# Changing an antibody against a Varibaculum DUF3107 protein

Target, a DUF3107 domain-containing protein from Varibaculum (possibly a single domain of it): MNISLGLKGVAKTLELEVAMDADQIKATLQAALDKPEELLSLTNKQGQQVLINPHLIAYCQISETQPQRVGFGIG

Starting antibody Fv, heavy and light variable domains: VH: QVQLVQSGAEMKKPGASVKVSCKASGYTFTSDDIHWVRQAPGQGLEWMGWIYPKTGLTNYAQKFQDWVTMTRDTSINTAYMELRLRSDDTAVYYCARNDLLQQPIHFLDWGQGTLVTVSS VL: DIQMTQSPSFLSASVGDRVTITCRASQGISIFLAWYQQKPGKAPKLLIYAASNLHRGVPSRFGGSGSGTEFTLTISSLQPEDFATYYCQQSYESPITFGPGTKVEIK

Predicted starting complex, target first:
Amino acid sequence: MNISLGLKGVAKTLELEVAMDADQIKATLQAALDKPEELLSLTNKQGQQVLINPHLIAYCQISETQPQRVGFGIG
Amino acid sequence: QVQLVQSGAEMKKPGASVKVSCKASGYTFTSDDIHWVRQAPGQGLEWMGWIYPKTGLTNYAQKFQDWVTMTRDTSINTAYMELRLRSDDTAVYYCARNDLLQQPIHFLDWGQGTLVTVSS
Amino acid sequence: DIQMTQSPSFLSASVGDRVTITCRASQGISIFLAWYQQKPGKAPKLLIYAASNLHRGVPSRFGGSGSGTEFTLTISSLQPEDFATYYCQQSYESPITFGPGTKVEIK
């Protein structure tokens, strides 16, 4: 799944490809809101860790990962 | 100290149901998810699904989708796994805690296990 | 589903030996791997999370490494209390799956 996190005071969304389905993403965000003094530690599919201050989360858009297009010169 | 204390062993017949309890202490029960994992005698570990106690949201492994129900009672910090039993469901059933704020998923604390024996 | 395999299935070793257990995934799982120790009649115990992070309270003789499809658990100097079965676990993709286990016994 792909997520777009909107952060308070930051114009550009944070884009992550995560190894979670929609239900796991919802539970994770709810837990972060309930413990806003603790960092949310996400790991993207590439293994990079992203630490987020839950106080700054404004919204999250959840979408399915699009299949990558193979080839070039098609446009 | 985090503790997950499970209900005692059960002996059942095929077609009956079993409801295993998992009482949590030492952390905020509603802040983390509970996973259920079973182990047939002499075998490895098999993940069954999870419940998020705050909302009651569940996610089941497809193999168990029509057979398992996971619930909780937040007033007594207890998660439940109910399984409609078949003859091959003899196993030790574990509950395990995952910290939802820490990816990747890993099971920090485990209950002591509940042996469910299914015999005809 | 992501199939996890482990080698060896069974290992006999002496106290003080260096022990290496290998876990392989049927597809790339990045660092989404944990290691557990299980003694007979007991629940599994977390050793390593995110492929290489030692869980709090686990002795420093345990170490994890790897990424992608191949992972190792190393015990640098085997102790009598380390006789157990060791399982790897992936969380990259649902359903969560475990390796079949590696049983370690005293020679």

The site had two parts. The heavy chain covered a helix spanning target D23 to D34 and the loop carrying K35 and E38. Heavy CDR-H3 also ran along the target's L40–T43 strand, while the light chain met A19 and the T43–G47 stretch. Residues are numbered sequentially along each chain, not by an antibody scheme.

All structures and outcomes here were computed, and none came from an assay. Each mutant was compared with the parent sequence, meaning the best design up to that point.

## 1. Heavy L100→K, light I31→E

Heavy L100 lay against target A27, T28 and A31, and light I31 against T43 and G47. Predicted affinity fell sharply. The complex could not be modelled confidently. Both changes put a charge where a hydrophobic side chain had covered small, uncharged residues, so the cost of shedding water was a plausible cause.

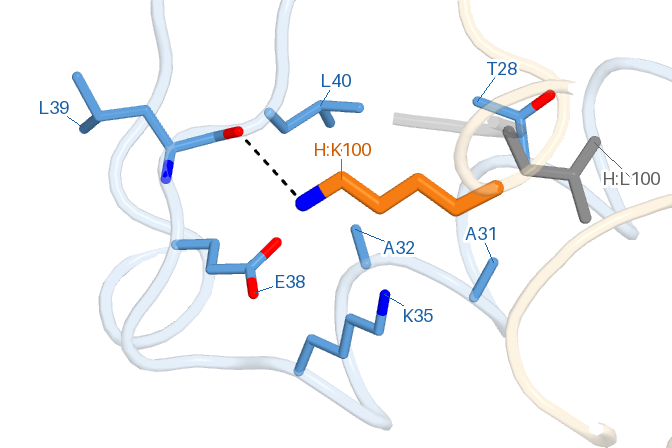
Heavy L100→K near target T28, A31, A32 and K35, with the old side chain gray, the new one orange and target residues blue. Here and below, any dashes link polar atoms that lie close in one sampled model; the text follows the consensus of the predictions, so the two can differ.

## 2. Light I31→R, F32→T and Y92→W

Light I31 touched target T43 and G47, F32 covered A19, T43 and N44, and Y92 rested on K45. The mutant ranked far lower. R31 kept only G47 and T32 made no stable contact, although W92 reached both A19 and K45. The larger ring at 92 apparently could not make up for the lost packing around T43.

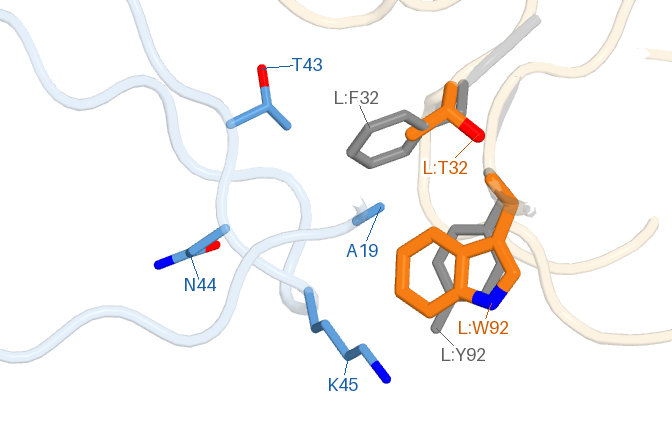
Light F32→T and Y92→W with target A19, T43, N44 and K45.

## 3. Heavy L57→M, light S30→T

Heavy L57 sat against target D23, and light S30 hydrogen-bonded to the backbone of K45 and G47. The pair was predicted to be neutral and was not kept. M57 still covered D23, while T30 retained the K45 bond and traded the G47 bond for packing on Q46. Similar chemistry seemed to preserve both roles.

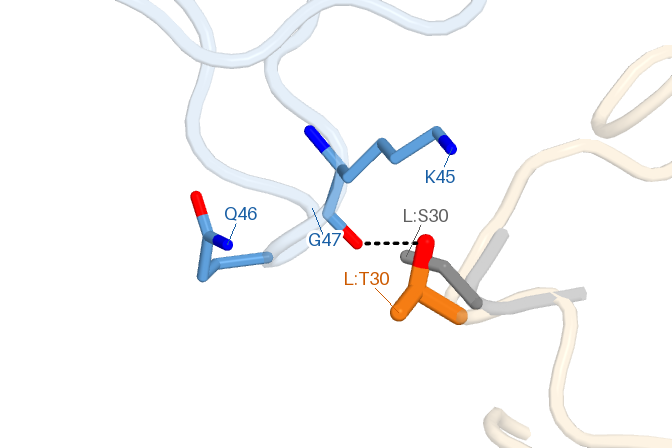
Light S30→T beside target K45, Q46 and G47.

## 4. Heavy L57→H and I105→L

Heavy L57 contacted target D23, whereas I105 only grazed Q24. The ranking hardly moved, and the parent sequence stayed. H57 had little contact with D23, and L105 remained at the fringe of Q24. Close packing at 57 therefore looked dispensable.

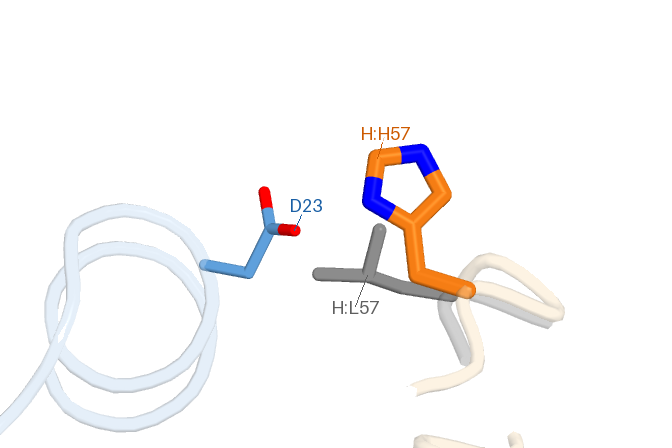
Heavy L57→H next to target D23.

## 5. Heavy L57→R, light F32→T and Y92→M

These changes replaced the heavy leucine on target D23 and the light aromatic rings on A19, T43, N44 and K45. The result was a large predicted loss, with no reliable binding arrangement. F32→T had now appeared in two much poorer mutants, which made it a suspect, though it was never tested alone.

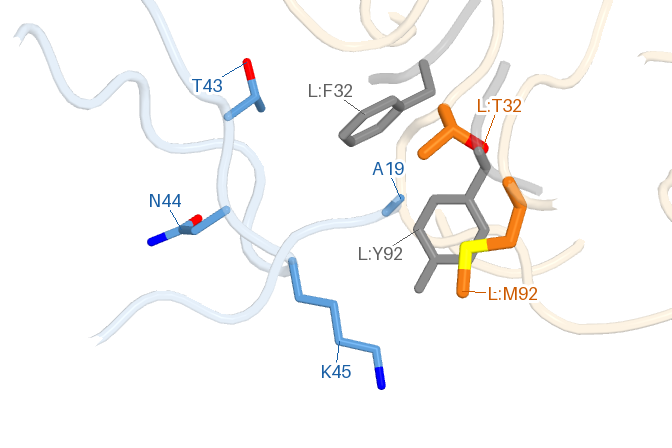
Light F32→T and Y92→M with target A19, T43, N44 and K45.

## 6. Heavy W50→R and L100→T, light F32→H

Heavy W50 covered target D23, Q24 and A27, heavy L100 met A27, T28 and A31, and light F32 met A19, T43 and N44. The combination was predicted to be strongly deleterious. No trustworthy complex emerged. Making three hydrophobic residues more polar probably removed too much packing at once.

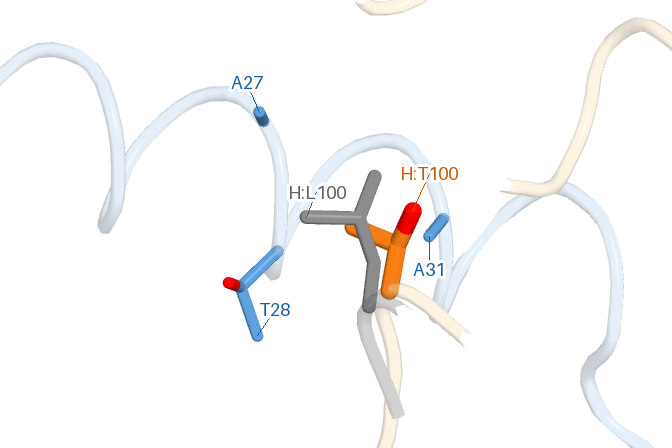
Heavy L100→T against target A27, T28 and A31.

## 7. Heavy K54→E, light S30→Q

Heavy K54 touched target Q30 and formed a salt bridge with D34, while light S30 bonded to the K45 and G47 backbone. This mutant ranked far below the parent sequence, and its placement on the target was uncertain. Glutamate could have been repelled by D34, and glutamine may have been too long for serine's backbone bonds.

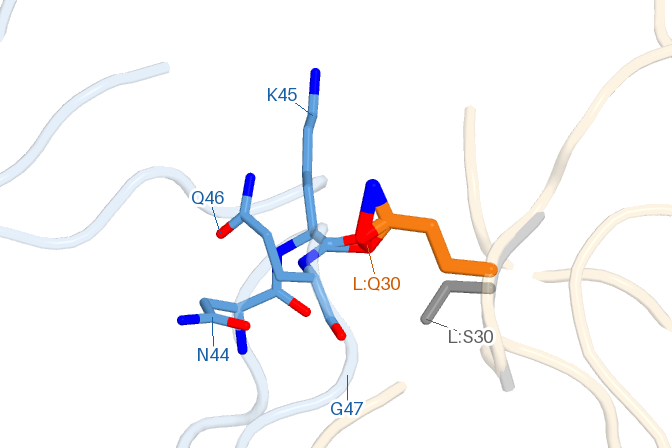
Light S30→Q beside target N44, K45, Q46 and G47.

## 8. Heavy D33→T and N59→R

Heavy D33 had no stable target contact, and N59 hydrogen-bonded to target D21. Predicted affinity rose, and both changes entered the parent sequence. R59 formed salt bridges with D21 and D23, T33 made no lasting contact, and heavy Y52 lost its bond to the A31 backbone. Both changes made the antibody more positive, which may have suited this acidic patch.

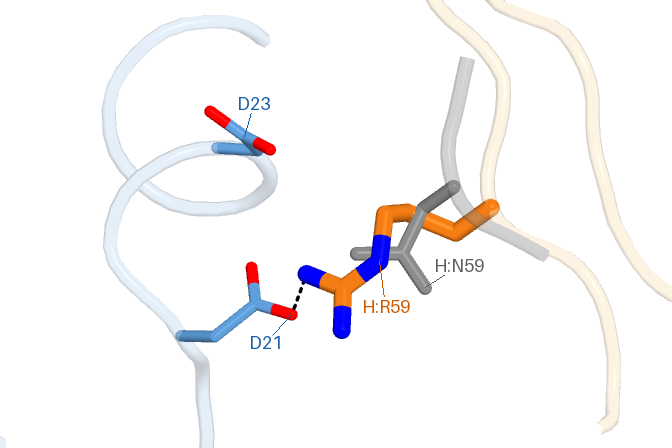
Heavy N59→R with target D21 and D23.

## 9. Heavy Y52→F, D99→N and Q103→S

Heavy Y52 lay on target A27 and Q30. D99 formed a salt bridge with K35 but sat near the like-charged E38. Q103 packed against M20 and L42, and its backbone bonded to S41 and T43.

The modelled interaction got stronger, and all three changes were carried forward. F52 kept the ring contacts, and N99 gave up both the salt bridge and the repulsion. S103 lost the packing but kept the backbone bonds and added a bond to the T43 backbone. Either the relief near E38 or the extra bond could have helped.

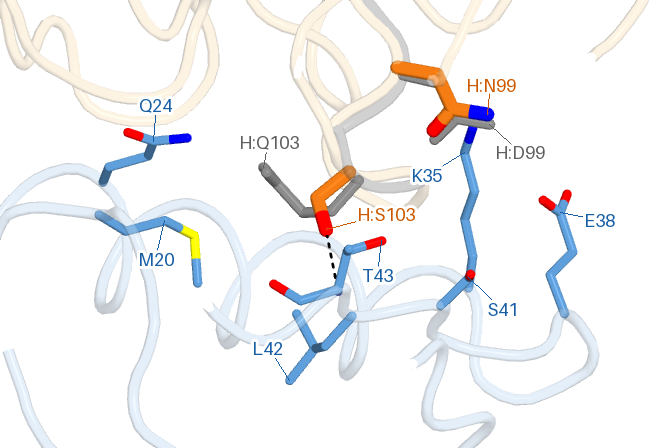
Heavy Q103→S and D99→N with target M20, Q24, K35, E38 and S41–T43.

## 10. Heavy W50→Y and P104→Q, light I31→H

In the parent sequence, heavy W50 touched target D23 and Q24, heavy P104 touched T43, and light I31 touched T43 and G47. The modelled interaction became much weaker. All three replacements merely brushed the target, heavy L100 lost T28, and the heavy S103 backbone lost its bond to T43. Packing seemed to have loosened on helix and strand alike.

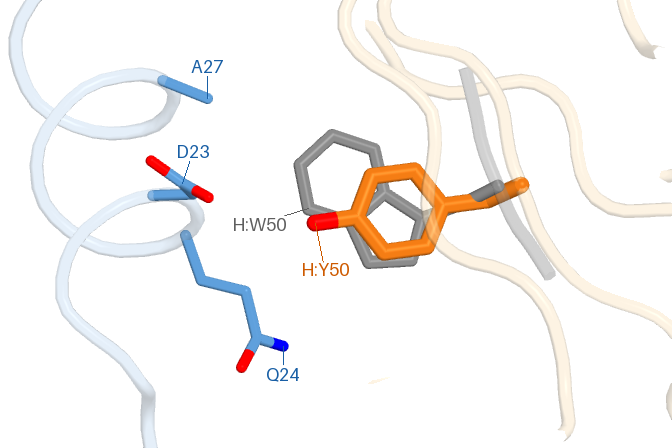
Heavy W50→Y near target D23, Q24 and A27.

## 11. Heavy R59→N and I105→L

Heavy R59 formed salt bridges with target D21 and D23, while I105 skimmed Q24. Predicted affinity was about unchanged, so neither change was adopted. N59 regained its hydrogen bond to D21, and L105 stayed marginal. Unless L105 offset a loss, the salt bridges mattered less than mutant 8 had suggested.

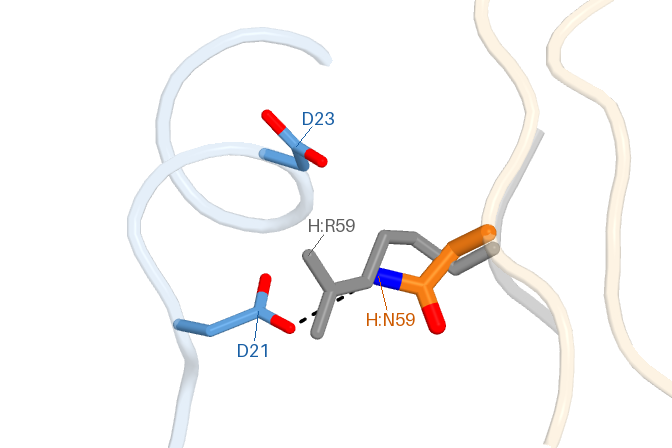
Heavy R59→N with target D21 and D23.

## 12. Heavy T58→A and I105→L

Heavy T58 had no persistent target contact, and I105 just reached target Q24. The pair was predicted to be beneficial and became part of the parent sequence. Neither new residue added contacts. Elsewhere in the heavy chain, N99 gained hydrogen bonds to K35 and E38, and L101 reached L40. The S103 backbone lost its bonds to S41 and T43, though its side chain bonded to both.

The effect was probably indirect, through a shift in CDR-H3. I105→L had also appeared in two neutral mutants, so it could not be credited alone.

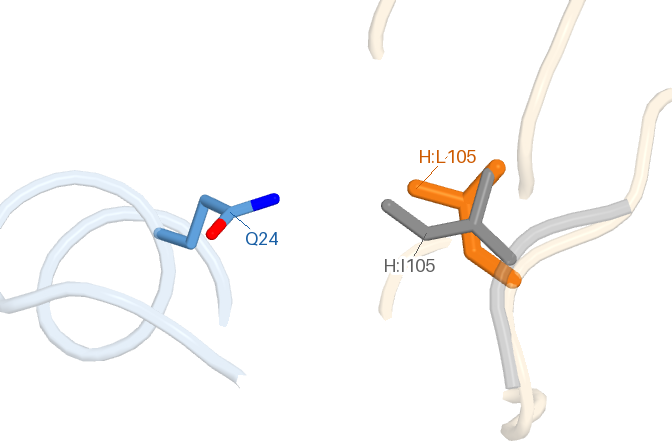
Heavy I105→L near target Q24.

## 13. Heavy P104→R, light Y92→F

Heavy P104 rested on target T43, and light Y92 on K45. The mutant ranked lower. R104 packed against T43 and hydrogen-bonded to it, and F92 kept K45. However, heavy D32 lost its K35 salt bridge, and heavy N99 lost its bonds to K35 and E38. Removing the rigid proline may have let CDR-H3 shift.

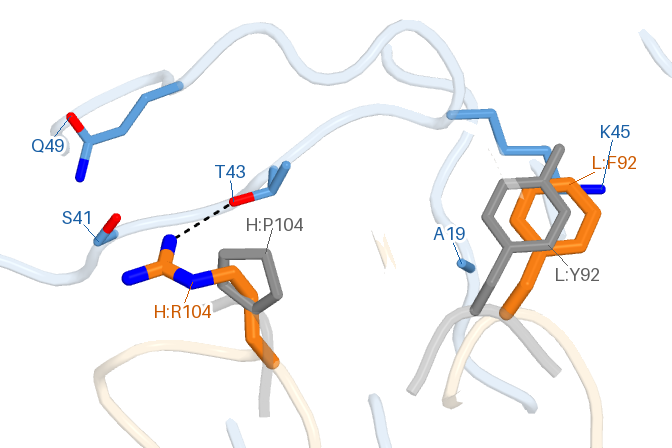
Heavy P104→R and light Y92→F with target A19, S41, T43, K45 and Q49.

## 14. Heavy S103→H and L105→I, light S30→N

Heavy S103 hydrogen-bonded to target S41 and T43, heavy L105 grazed Q24, and light S30 bonded to the K45 and G47 backbone. Together the changes gave a predicted loss. H103 packed on M20 and L42 and made backbone bonds, much as Q103 had, while I105 remained peripheral. N30 bonded to the Q46 backbone instead, and heavy N99 lost E38. The added packing apparently did not repay the lost serine bonds.

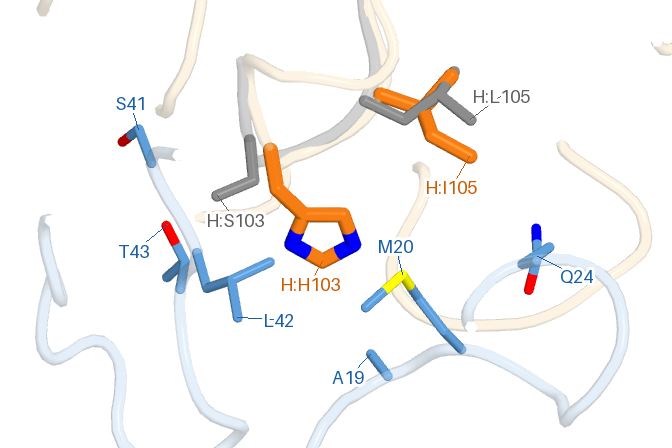
Heavy S103→H and L105→I with target A19, M20, Q24 and S41–T43.

## 15. Heavy F52→S, light F32→L

Heavy F52 covered target A27 and Q30, and light F32 covered A19, T43 and N44. Predicted affinity fell. S52 had no stable contact, and L32 scarcely reached its three neighbours. Heavy S31 gained a bond to K35, but the polar links from heavy D32 and N99 disappeared. The smaller side chains probably could not fill the space left by the rings.

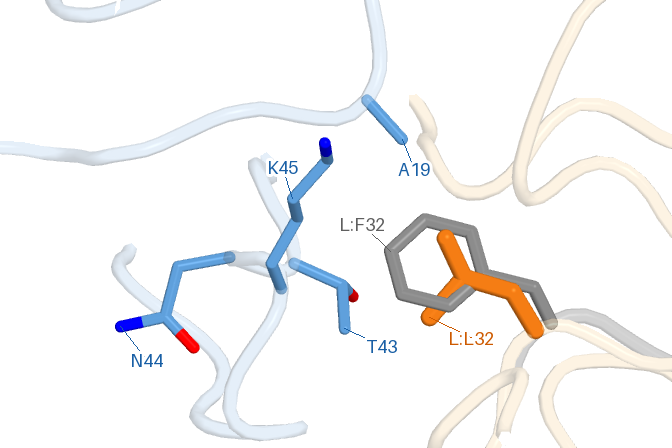
Light F32→L with target A19, T43, N44 and K45.

## What the predictions favored

The best design was mutant 12: VH: QVQLVQSGAEMKKPGASVKVSCKASGYTFTSDTIHWVRQAPGQGLEWMGWIFPKTGLARYAQKFQDWVTMTRDTSINTAYMELRLRSDDTAVYYCARNNLLQSPLHFLDWGQGTLVTVSS VL: DIQMTQSPSFLSASVGDRVTITCRASQGISIFLAWYQQKPGKAPKLLIYAASNLHRGVPSRFGGSGSGTEFTLTISSLQPEDFATYYCQQSYESPITFGPGTKVEIK

It carried heavy D33→T, Y52→F, T58→A, N59→R, D99→N, Q103→S and I105→L, with the light chain unchanged. It ranked far higher than the start, and its interface was predicted with confidence.

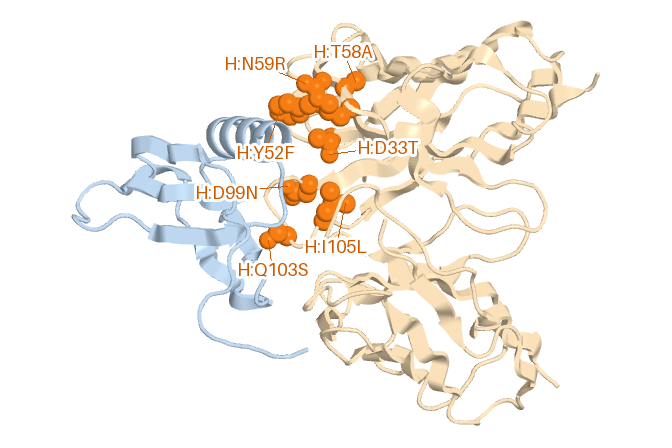
The final complex, with the target pale blue, the antibody pale orange and the changed side chains as orange spheres.

Because changes always came in groups, preferences at single positions remained inferences. On the target helix, the predictions favored aromatic rings at heavy 50 and 52 and leucines at heavy 100 and 101, covering A27, T28, A31 and A32. Around this patch, heavy K54 paired with target D34, heavy D32 with K35, and a neutral heavy N99 bonded to both K35 and E38. Heavy 57 appeared to tolerate methionine or histidine, and heavy 59 either arginine or asparagine.

Along the target strand and the following turn, the predictions favored small hydrogen-bonding residues at heavy 103 and light 30. Hydrophobic heavy P104, light I31 and light F32 surrounded T43, with an aromatic light 92 on K45. The changes to avoid were charged or polar replacements at these packing positions, smaller residues in place of the rings, an acid facing D34, and loop changes that disturbed the bonds to K35 and E38.